The target was a NUDIX domain-containing protein from Bacillota.

Target sequence: MICKTYPFGSLKQYKYALVLSEYQGKILLSRHKARSTWETQGGHIEPGEQPLDAAKRELFEESGAVDFTLTPLCDCRAGEEGADGWDNGIAYRAVIRELGPLPESEMAEVRQFDALPENLTYPAIVFSLFQALQKADF

Starting minibinder: MKKFEKNFVKVEEKSEGIFVVKYKGKEMVFLYSDESKEVVYLPLKAKVDEETINLVKSVIKEFVALQ

Predicted complex (target, then binder):
């Protein structure tokens, strides 16, 4: 899988909303019930749903966050090397102030990390978003 | 104002558009979309009947209209 980043809002159509989140100064990642790997919060934008609303919904569903600030991070395109039909994503940074219990969802666990773990579900996407965050100079 | 109460439905907006609601000993979370003007129930473990969901949606819409 390859991921390329673009300026926030520069792509026209988005399939996914992605959230690179932190809580108490640590990266917050989620682990799917069927997996041993870690991923950012996010998922498909539903029909009729705005990207920002999808980001808020996915962040809550996959982490339990109820009080947070979402800010623009970047757009991205991800796909298999040499393939056509890459999917567009829109990504936000989240700074969480209040993390509630994990809702009943497809996620088994949410955990704080001081640094990105080695066992990522989508390494190319996560590394691209983390690079975008560091370049933002916030 | 981030808190509102009507008909014993206690509503607090935590993030812009994320509402935590308490009613009859149950806690619920809803998302309000400023663009679509829709209120969406975000389920937790506790089962909540449709009548309660609709009551809370109406209270959230009233709160938003007062802003």
């Amino acid at each position: 899988m390859i991921c390329k980043t673009y300026p926030f809002g520069s792509l026209k159509q988005y399939k996914y909303a992605l959230v690179l989140s932190e809580y108490q100064g640590k990266i917050l990642l989620s682990r799917h019930k069927a997996r041993s790997t870690w991923e950012t919060q996010g998922g498909h934008i539903e029909p009729g749903e705005q990207p920002l609303d999808a980001a808020k919904r996915e962040l809550f569903e996959e982490s339990g966050a109820v009080d947070f600030t979402l800010t623009p991070l970047c757009d991205c395109r991800a796909g298999e090397e040499g393939a056509d039909g890459w999917d567009n994503g829109i990504a936000y940074r989240a700074v969480i102030r209040e993390l509630g219990p994990l809702p009943e969802s497809e996620m088994a666990e949410v955990r704080q990390f001081d640094a990105l773990p080695e066992n990522l579900t989508y390494p190319a996407i996560v590394f691209s978003l983390f690079q975008a965050l560091q370049k933002a100079d916030f | 104002m981030k808190k509102f109460e009507k008909n014993f439905v206690k509503v607090e907006e935590k993030s812009e558009g994320i509402f935590v609601v308490k009613y009859k000993g149950k806690e619920m979370v809803f998302l309000y979309s400023d663009e679509s003007k829709e209120v969406v129930y975000l389920p937790l473990k506790a089962k909540v009947d449709e009548e309660t969901i609709n009551l809370v949606k109406s209270v959230i819409k009233e709160f938003v209209a007062l802003q």

All structures and binding changes described here came from a prediction model, and none was measured in the lab.

The first step made two swaps in the binder, V to Y at position 29 and D to T at position 34. By the model, the result was less likely to bind than the start, which remained the current lead. The binder's V29 had rested against the target's F60, while position 34 had no stable partner. A bulky tyrosine may have crowded F60, but the variant could not be placed reliably on the target, so its contacts were unknown.

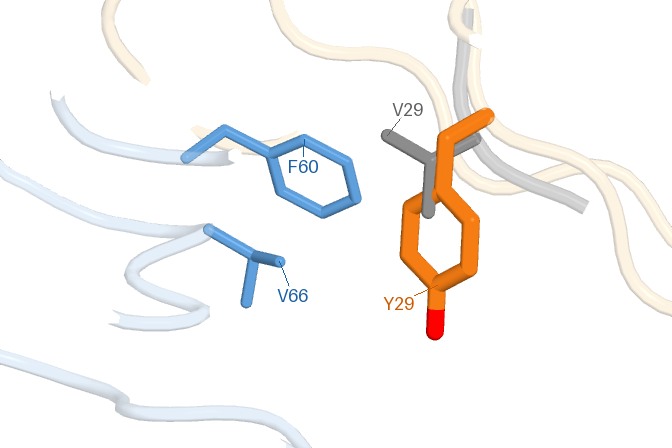
V to Y at position 29 near the target's F60 and V66, with the old side chain gray, the new one orange and target residues blue. The close-ups each come from a single predicted structure, whose polar contacts are dashed; only those that persist from model to model count as bonds in the text.

Next came S to I at position 15 and L to I at position 44, which made predicted binding far less likely. The binder's S15 had hydrogen-bonded to the target's backbone at V66 and F68, and L44 had leaned on the target's F60 and P103. No dependable complex emerged. Isoleucine kept position 44 hydrophobic but replaced the hydroxyl at 15 with bulk, which was plausibly the more disruptive change.

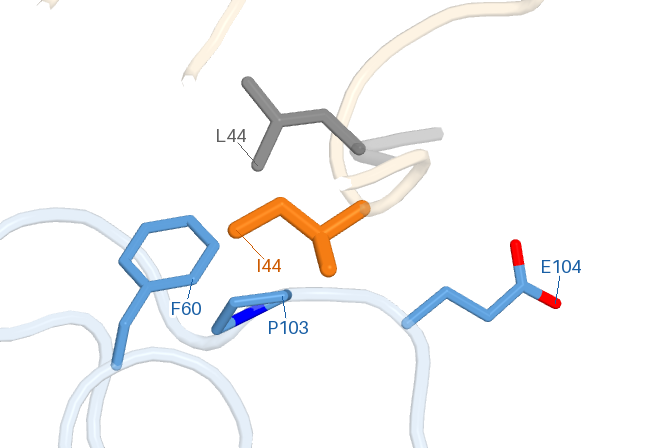
L to I at position 44, overlaid on the earlier pose, with the target's F60, P103 and E104.

With L to W at position 31 and Y to N at position 32, the model judged the design much less likely to bind. The binder's L31 had lain against D53 and K56 on the target's helix, while Y32 only grazed D53. Tryptophan may have been too large for that spot, though the new arrangement was too uncertain to tell.

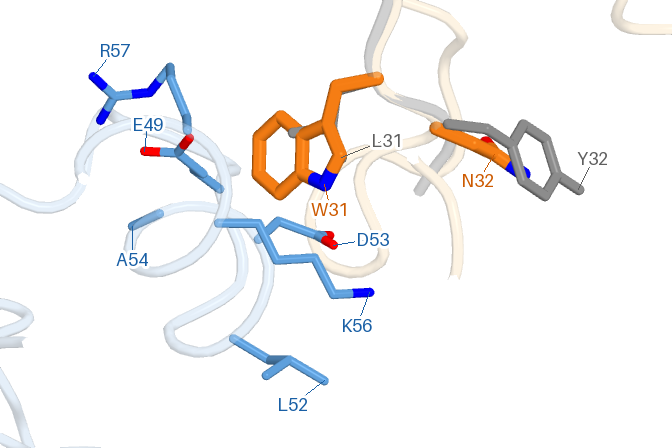
L to W at position 31 and Y to N at position 32, overlaid on the earlier pose, near the target's D53, K56 and R57.

Swapping S to L at position 33 and D to T at position 34 made binding far more likely, by the model. Position 33 traded a hydrogen bond to the target's D53 for packing against it. The new T34 also nestled against D53 and hydrogen-bonded to it through both backbone and side chain. Elsewhere, the binder's I18 met the target's K56, and its E35 gained a hydrogen bond to the target's Q50. Replacing a negative charge with a hydroxyl beside D53 probably helped, although T34 had not been enough alongside Y29. This variant became the current lead.

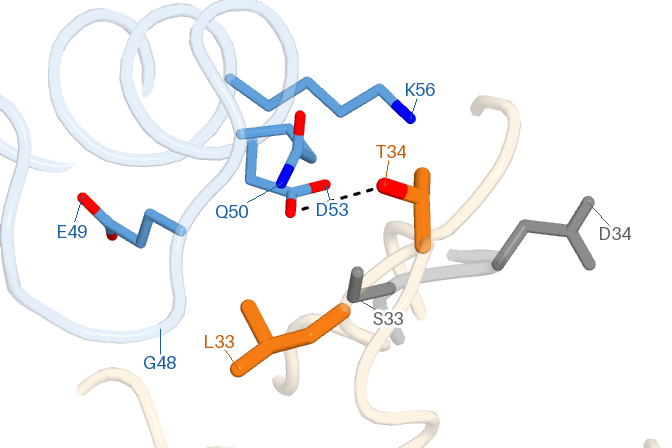
S to L at position 33 and D to T at position 34, with the target's Q50, D53 and K56.

The following step paired K to F at position 14 with V to R at position 20. Modelled binding became far less likely than for the current lead. The binder's K14 had lain along the target's V66 and D67 and formed a salt bridge with its E98, while V20 also touched V66. The variant found no convincing position, perhaps because it gave up both lysine's charge and valine's packing.

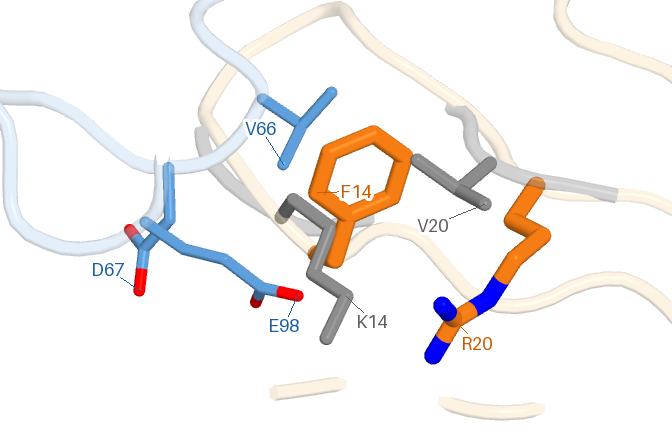
K to F at position 14 and V to R at position 20, with the target's V66, D67 and E98.

Changing E to R at position 35 and L to G at position 42 left the design much less likely to bind in the model. The binder's E35 had hydrogen-bonded to the target's Q50, and L42 had covered the target's R57 and F60. The new contacts were unresolved, but glycine has no side chain to fill leucine's place, and the charge reversal may have added to the cost.

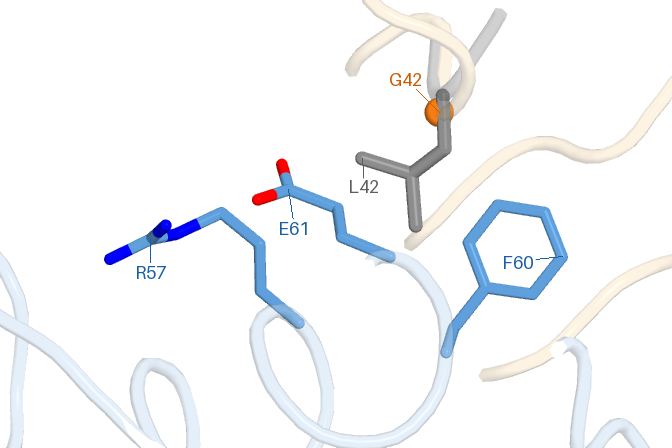
L to G at position 42, with the target's R57, F60 and E61.

The same sites then took E to T at position 35 and L to N at position 42. Predicted binding was again far less likely, with no trustworthy complex. Threonine may have been too short to reach the target's Q50, and polar asparagine was probably a poor substitute for leucine against the target's F60.

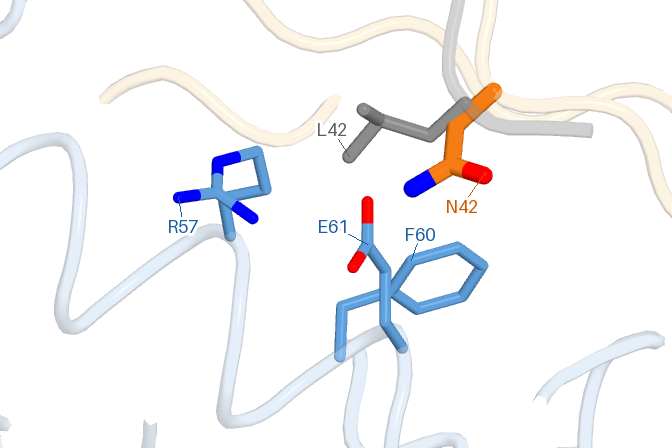
L to N at position 42, with the target's R57, F60 and E61.

After S to F at position 15 and L to F at position 44, the model rated binding far less likely and could not settle on a placement. In the current lead, S15 hydrogen-bonded to the backbone of the target's V66 and touched its F68, while L44 met the target's F60 and P103. As with isoleucine, bulk at 15 was a reasonable suspect, but position 44 had changed both times.

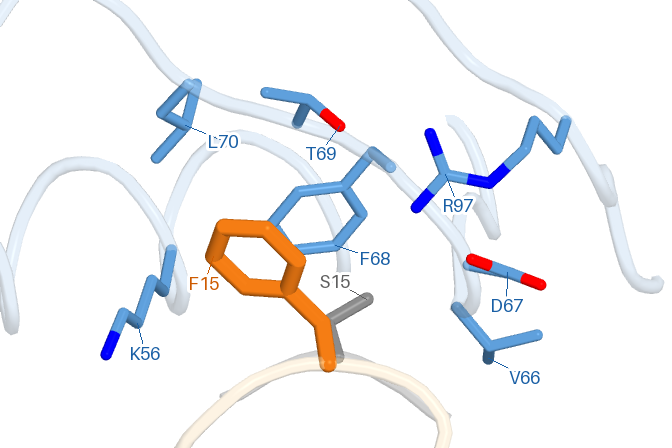
S to F at position 15, overlaid on the earlier pose, near the target's V66, D67 and F68.

A variant with K to R at position 14 and G to W at position 17 was much less likely to bind, by the model, and gave no reliable contacts. Arginine kept the charge that K14 had offered the target's E98, though in a different shape. The binder's G17 had only brushed the target's K56, but glycine permits turns that other residues resist, so tryptophan may have distorted the loop.

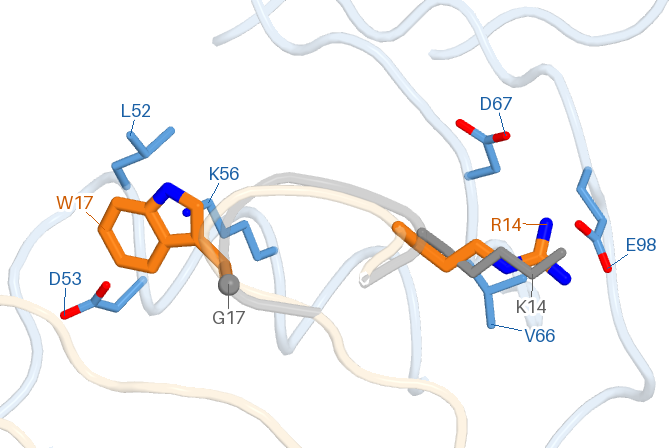
K to R at position 14 and G to W at position 17, overlaid on the earlier pose, near the target's K56, V66, D67 and E98.

Then came V to R at position 20 and L to G at position 44, and the model found the design more likely to bind. Position 20 exchanged packing on the target's V66 for a salt bridge with its E98. The binder's G44 lost leucine's hold on the target's F60 and merely skimmed its P103 and E104. The new charge pair may have outweighed the lost packing. The result also cast more suspicion on F14 in the earlier R20 variant. Both swaps entered the current lead.

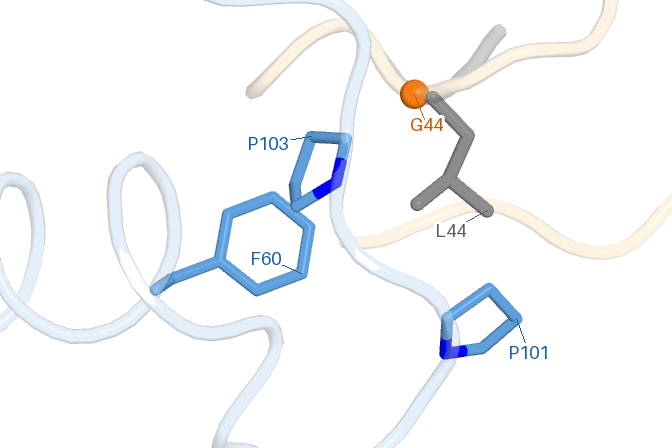
L to G at position 44, with the target's F60, P101 and P103.

The next step combined F to G at position 8 with V to K at position 40, making predicted binding more likely. Neither original residue had a lasting contact with the target, and G8 had none either. The binder's K40, however, formed salt bridges with E46 and E49 in a target loop. These probably explained the gain, despite the positive charge of the target's R57 nearby, though G8 was never tested alone. The pair was carried forward in the current lead.

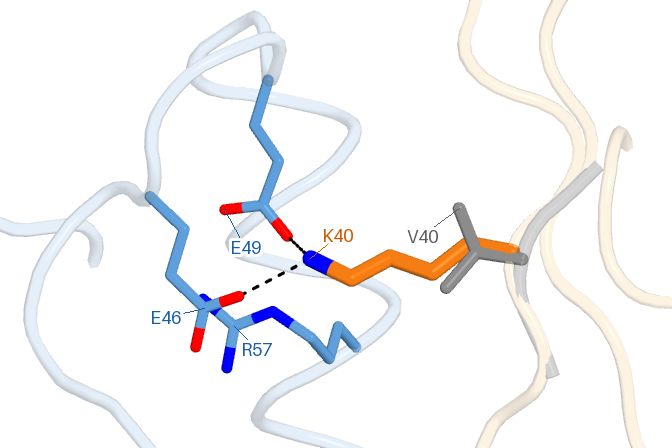
V to K at position 40, with the target's E46, E49 and R57.

With E to W at position 16 and L to V at position 31, computed binding became far less likely. The binder's E16 had hydrogen-bonded through its backbone to the target's K56, and L31 had pressed against the target's D53 and K56. No clear binding arrangement remained. Valine may have fallen short of the helix, or tryptophan may have upset the loop.

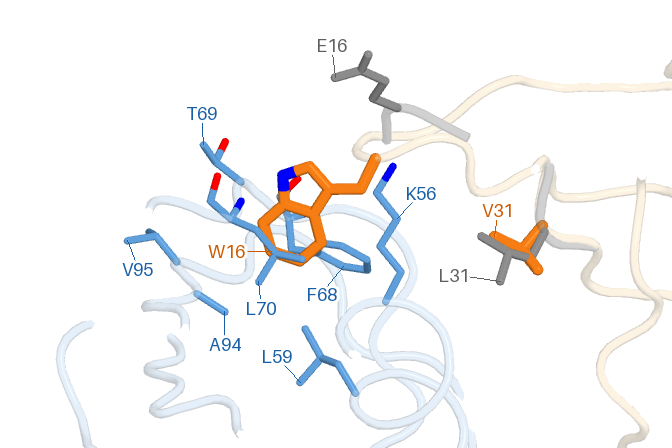
E to W at position 16 and L to V at position 31, overlaid on the earlier pose, near the target's K56, L59 and F68.

Swapping T to R at position 34 and E to T at position 35 lowered the modelled likelihood of binding. The binder's R34 kept none of threonine's hydrogen bonds or packing with the target's D53, and T35 scarcely reached the target's Q50. The binder's I18 also slipped off the target's K56. Losing this cluster of contacts was the likely cause.

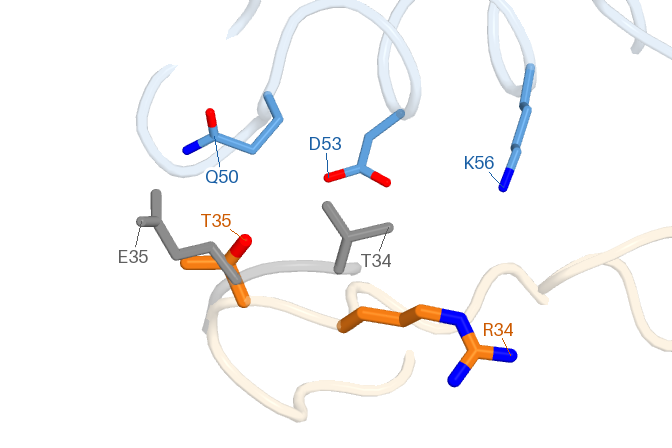
T to R at position 34 and E to T at position 35, with the target's Q50, D53 and K56.

Another step exchanged R to K at position 20 and K to R at position 45. By the model, the variant was about as likely to bind as the current lead, which stayed in place. The binder's K20 preserved the salt bridge to the target's E98, suggesting that either positive residue could serve. Where K45 had made only glancing contact, R45 hydrogen-bonded to the backbone of the target's L102 and paired with its E104, yet these additions brought no clear net benefit.

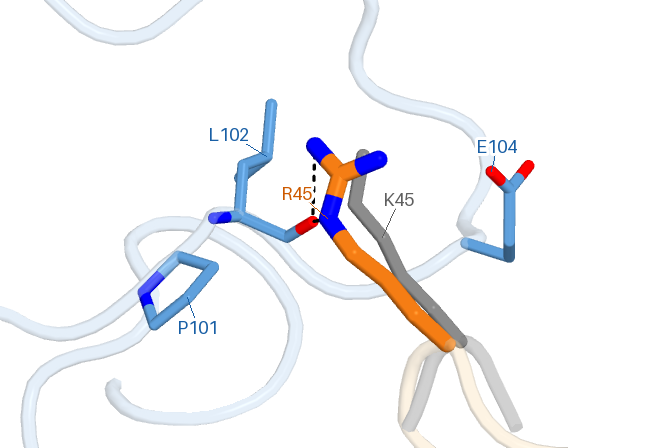
K to R at position 45, with the target's P101, L102 and E104.

Changing R to H at position 20 and S to G at position 36 made the design less likely to bind, according to the model. Histidine, shorter and mostly uncharged, lost the salt bridge to the target's E98, and position 36 lost a faint contact with the target's G48. The binder's I18 also left the target's V66, and its E35 stopped hydrogen-bonding to the target's Q50. The missing charge probably mattered, and glycine may have loosened its loop.

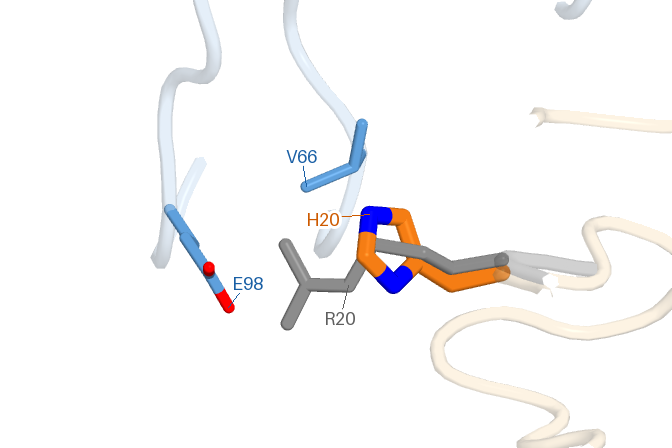
R to H at position 20, with the target's V66 and E98.

Pairing E to P at position 16 with K to R at position 45 left the predicted chance of binding essentially unchanged, and neither swap was kept. The binder's P16 retained the backbone hydrogen bond to the target's K56, so that bond did not require glutamate. R45 again engaged the target's L102 and E104, but the binder's S15 and I18 lost their packing on the target's F68 and K56, respectively. Gains and losses may have cancelled.

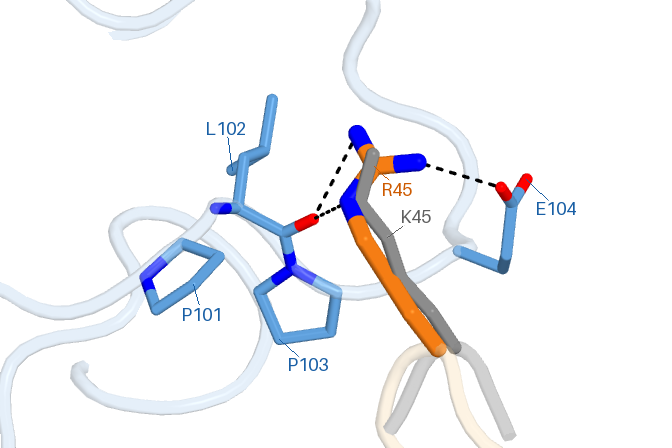
K to R at position 45, with the target's P101, L102, P103 and E104.

With L to T at position 33 and K to I at position 45, the model considered binding less likely. The binder's T33 still touched the target's D53, and I45 settled against the target's P101. Further away, the binder's I18 lost contact with the target's K56, and its K40 lost the salt bridge to the target's E49. The local contacts did not explain the drop, so a shift across the interface may have been responsible.

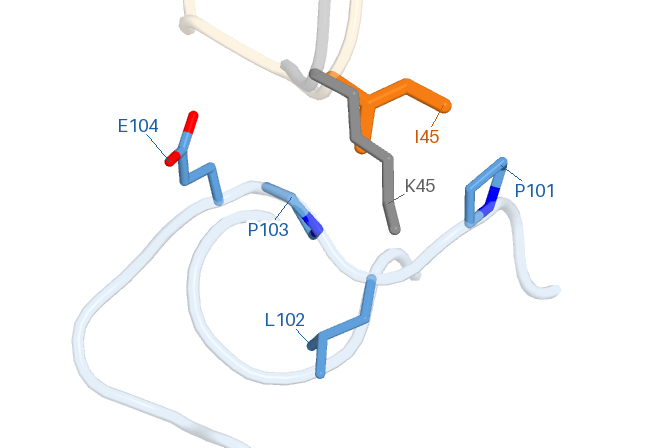
K to I at position 45, with the target's P101, L102, P103 and E104.

The best design overall came from the eleventh step and differed from the start by G8, R20, L33, T34, K40 and G44. By the model, it was far more likely to bind than the start, and its interface was predicted with confidence.

Final sequence: MKKFEKNGVKVEEKSEGIFRVKYKGKEMVFLYLTESKEVKYLPGKAKVDEETINLVKSVIKEFVALQ

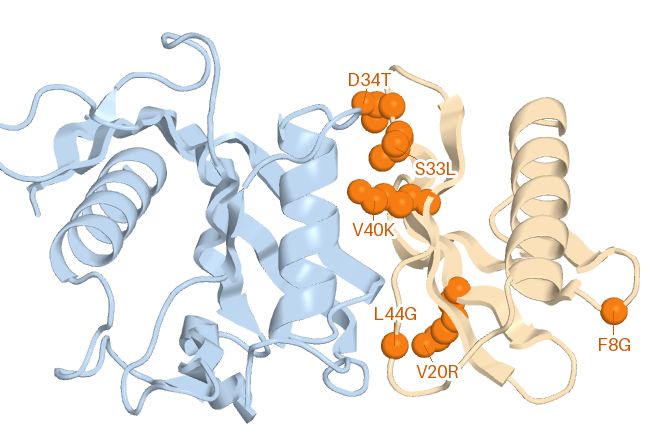
The final complex, with the target pale blue, the binder pale orange and side chains that differ from the start as orange spheres.

Taken together, the predictions favored positive side chains facing the target's acidic residues: the binder's K14 and either R or K at position 20 for E98, and its K40 for E46 and E49. Along the target's helix, they favored medium-sized hydrophobic residues, with the binder's V29, L31, L33 and L42 covering the target's D53, K56, R57 and F60. The binder's I18 spanned the target's K56, V66 and F68. Hydrogen bonds completed the fit, from the binder's small S15 to the target's V66 backbone, from the backbone at position 16 to the target's K56, and from T34 and E35 to the target's D53 and Q50.

The predictions disfavored variants with aromatic bulk at binder positions 14, 15, 17, 29 or 31, glycine or asparagine at 42, histidine at 20, or replacements for T34 and E35. Leucine at 44 was dispensable alongside R20, and extra contacts from 45 gave no clear advantage. Because every step changed two residues, these preferences were firmer for the combinations than for any single swap.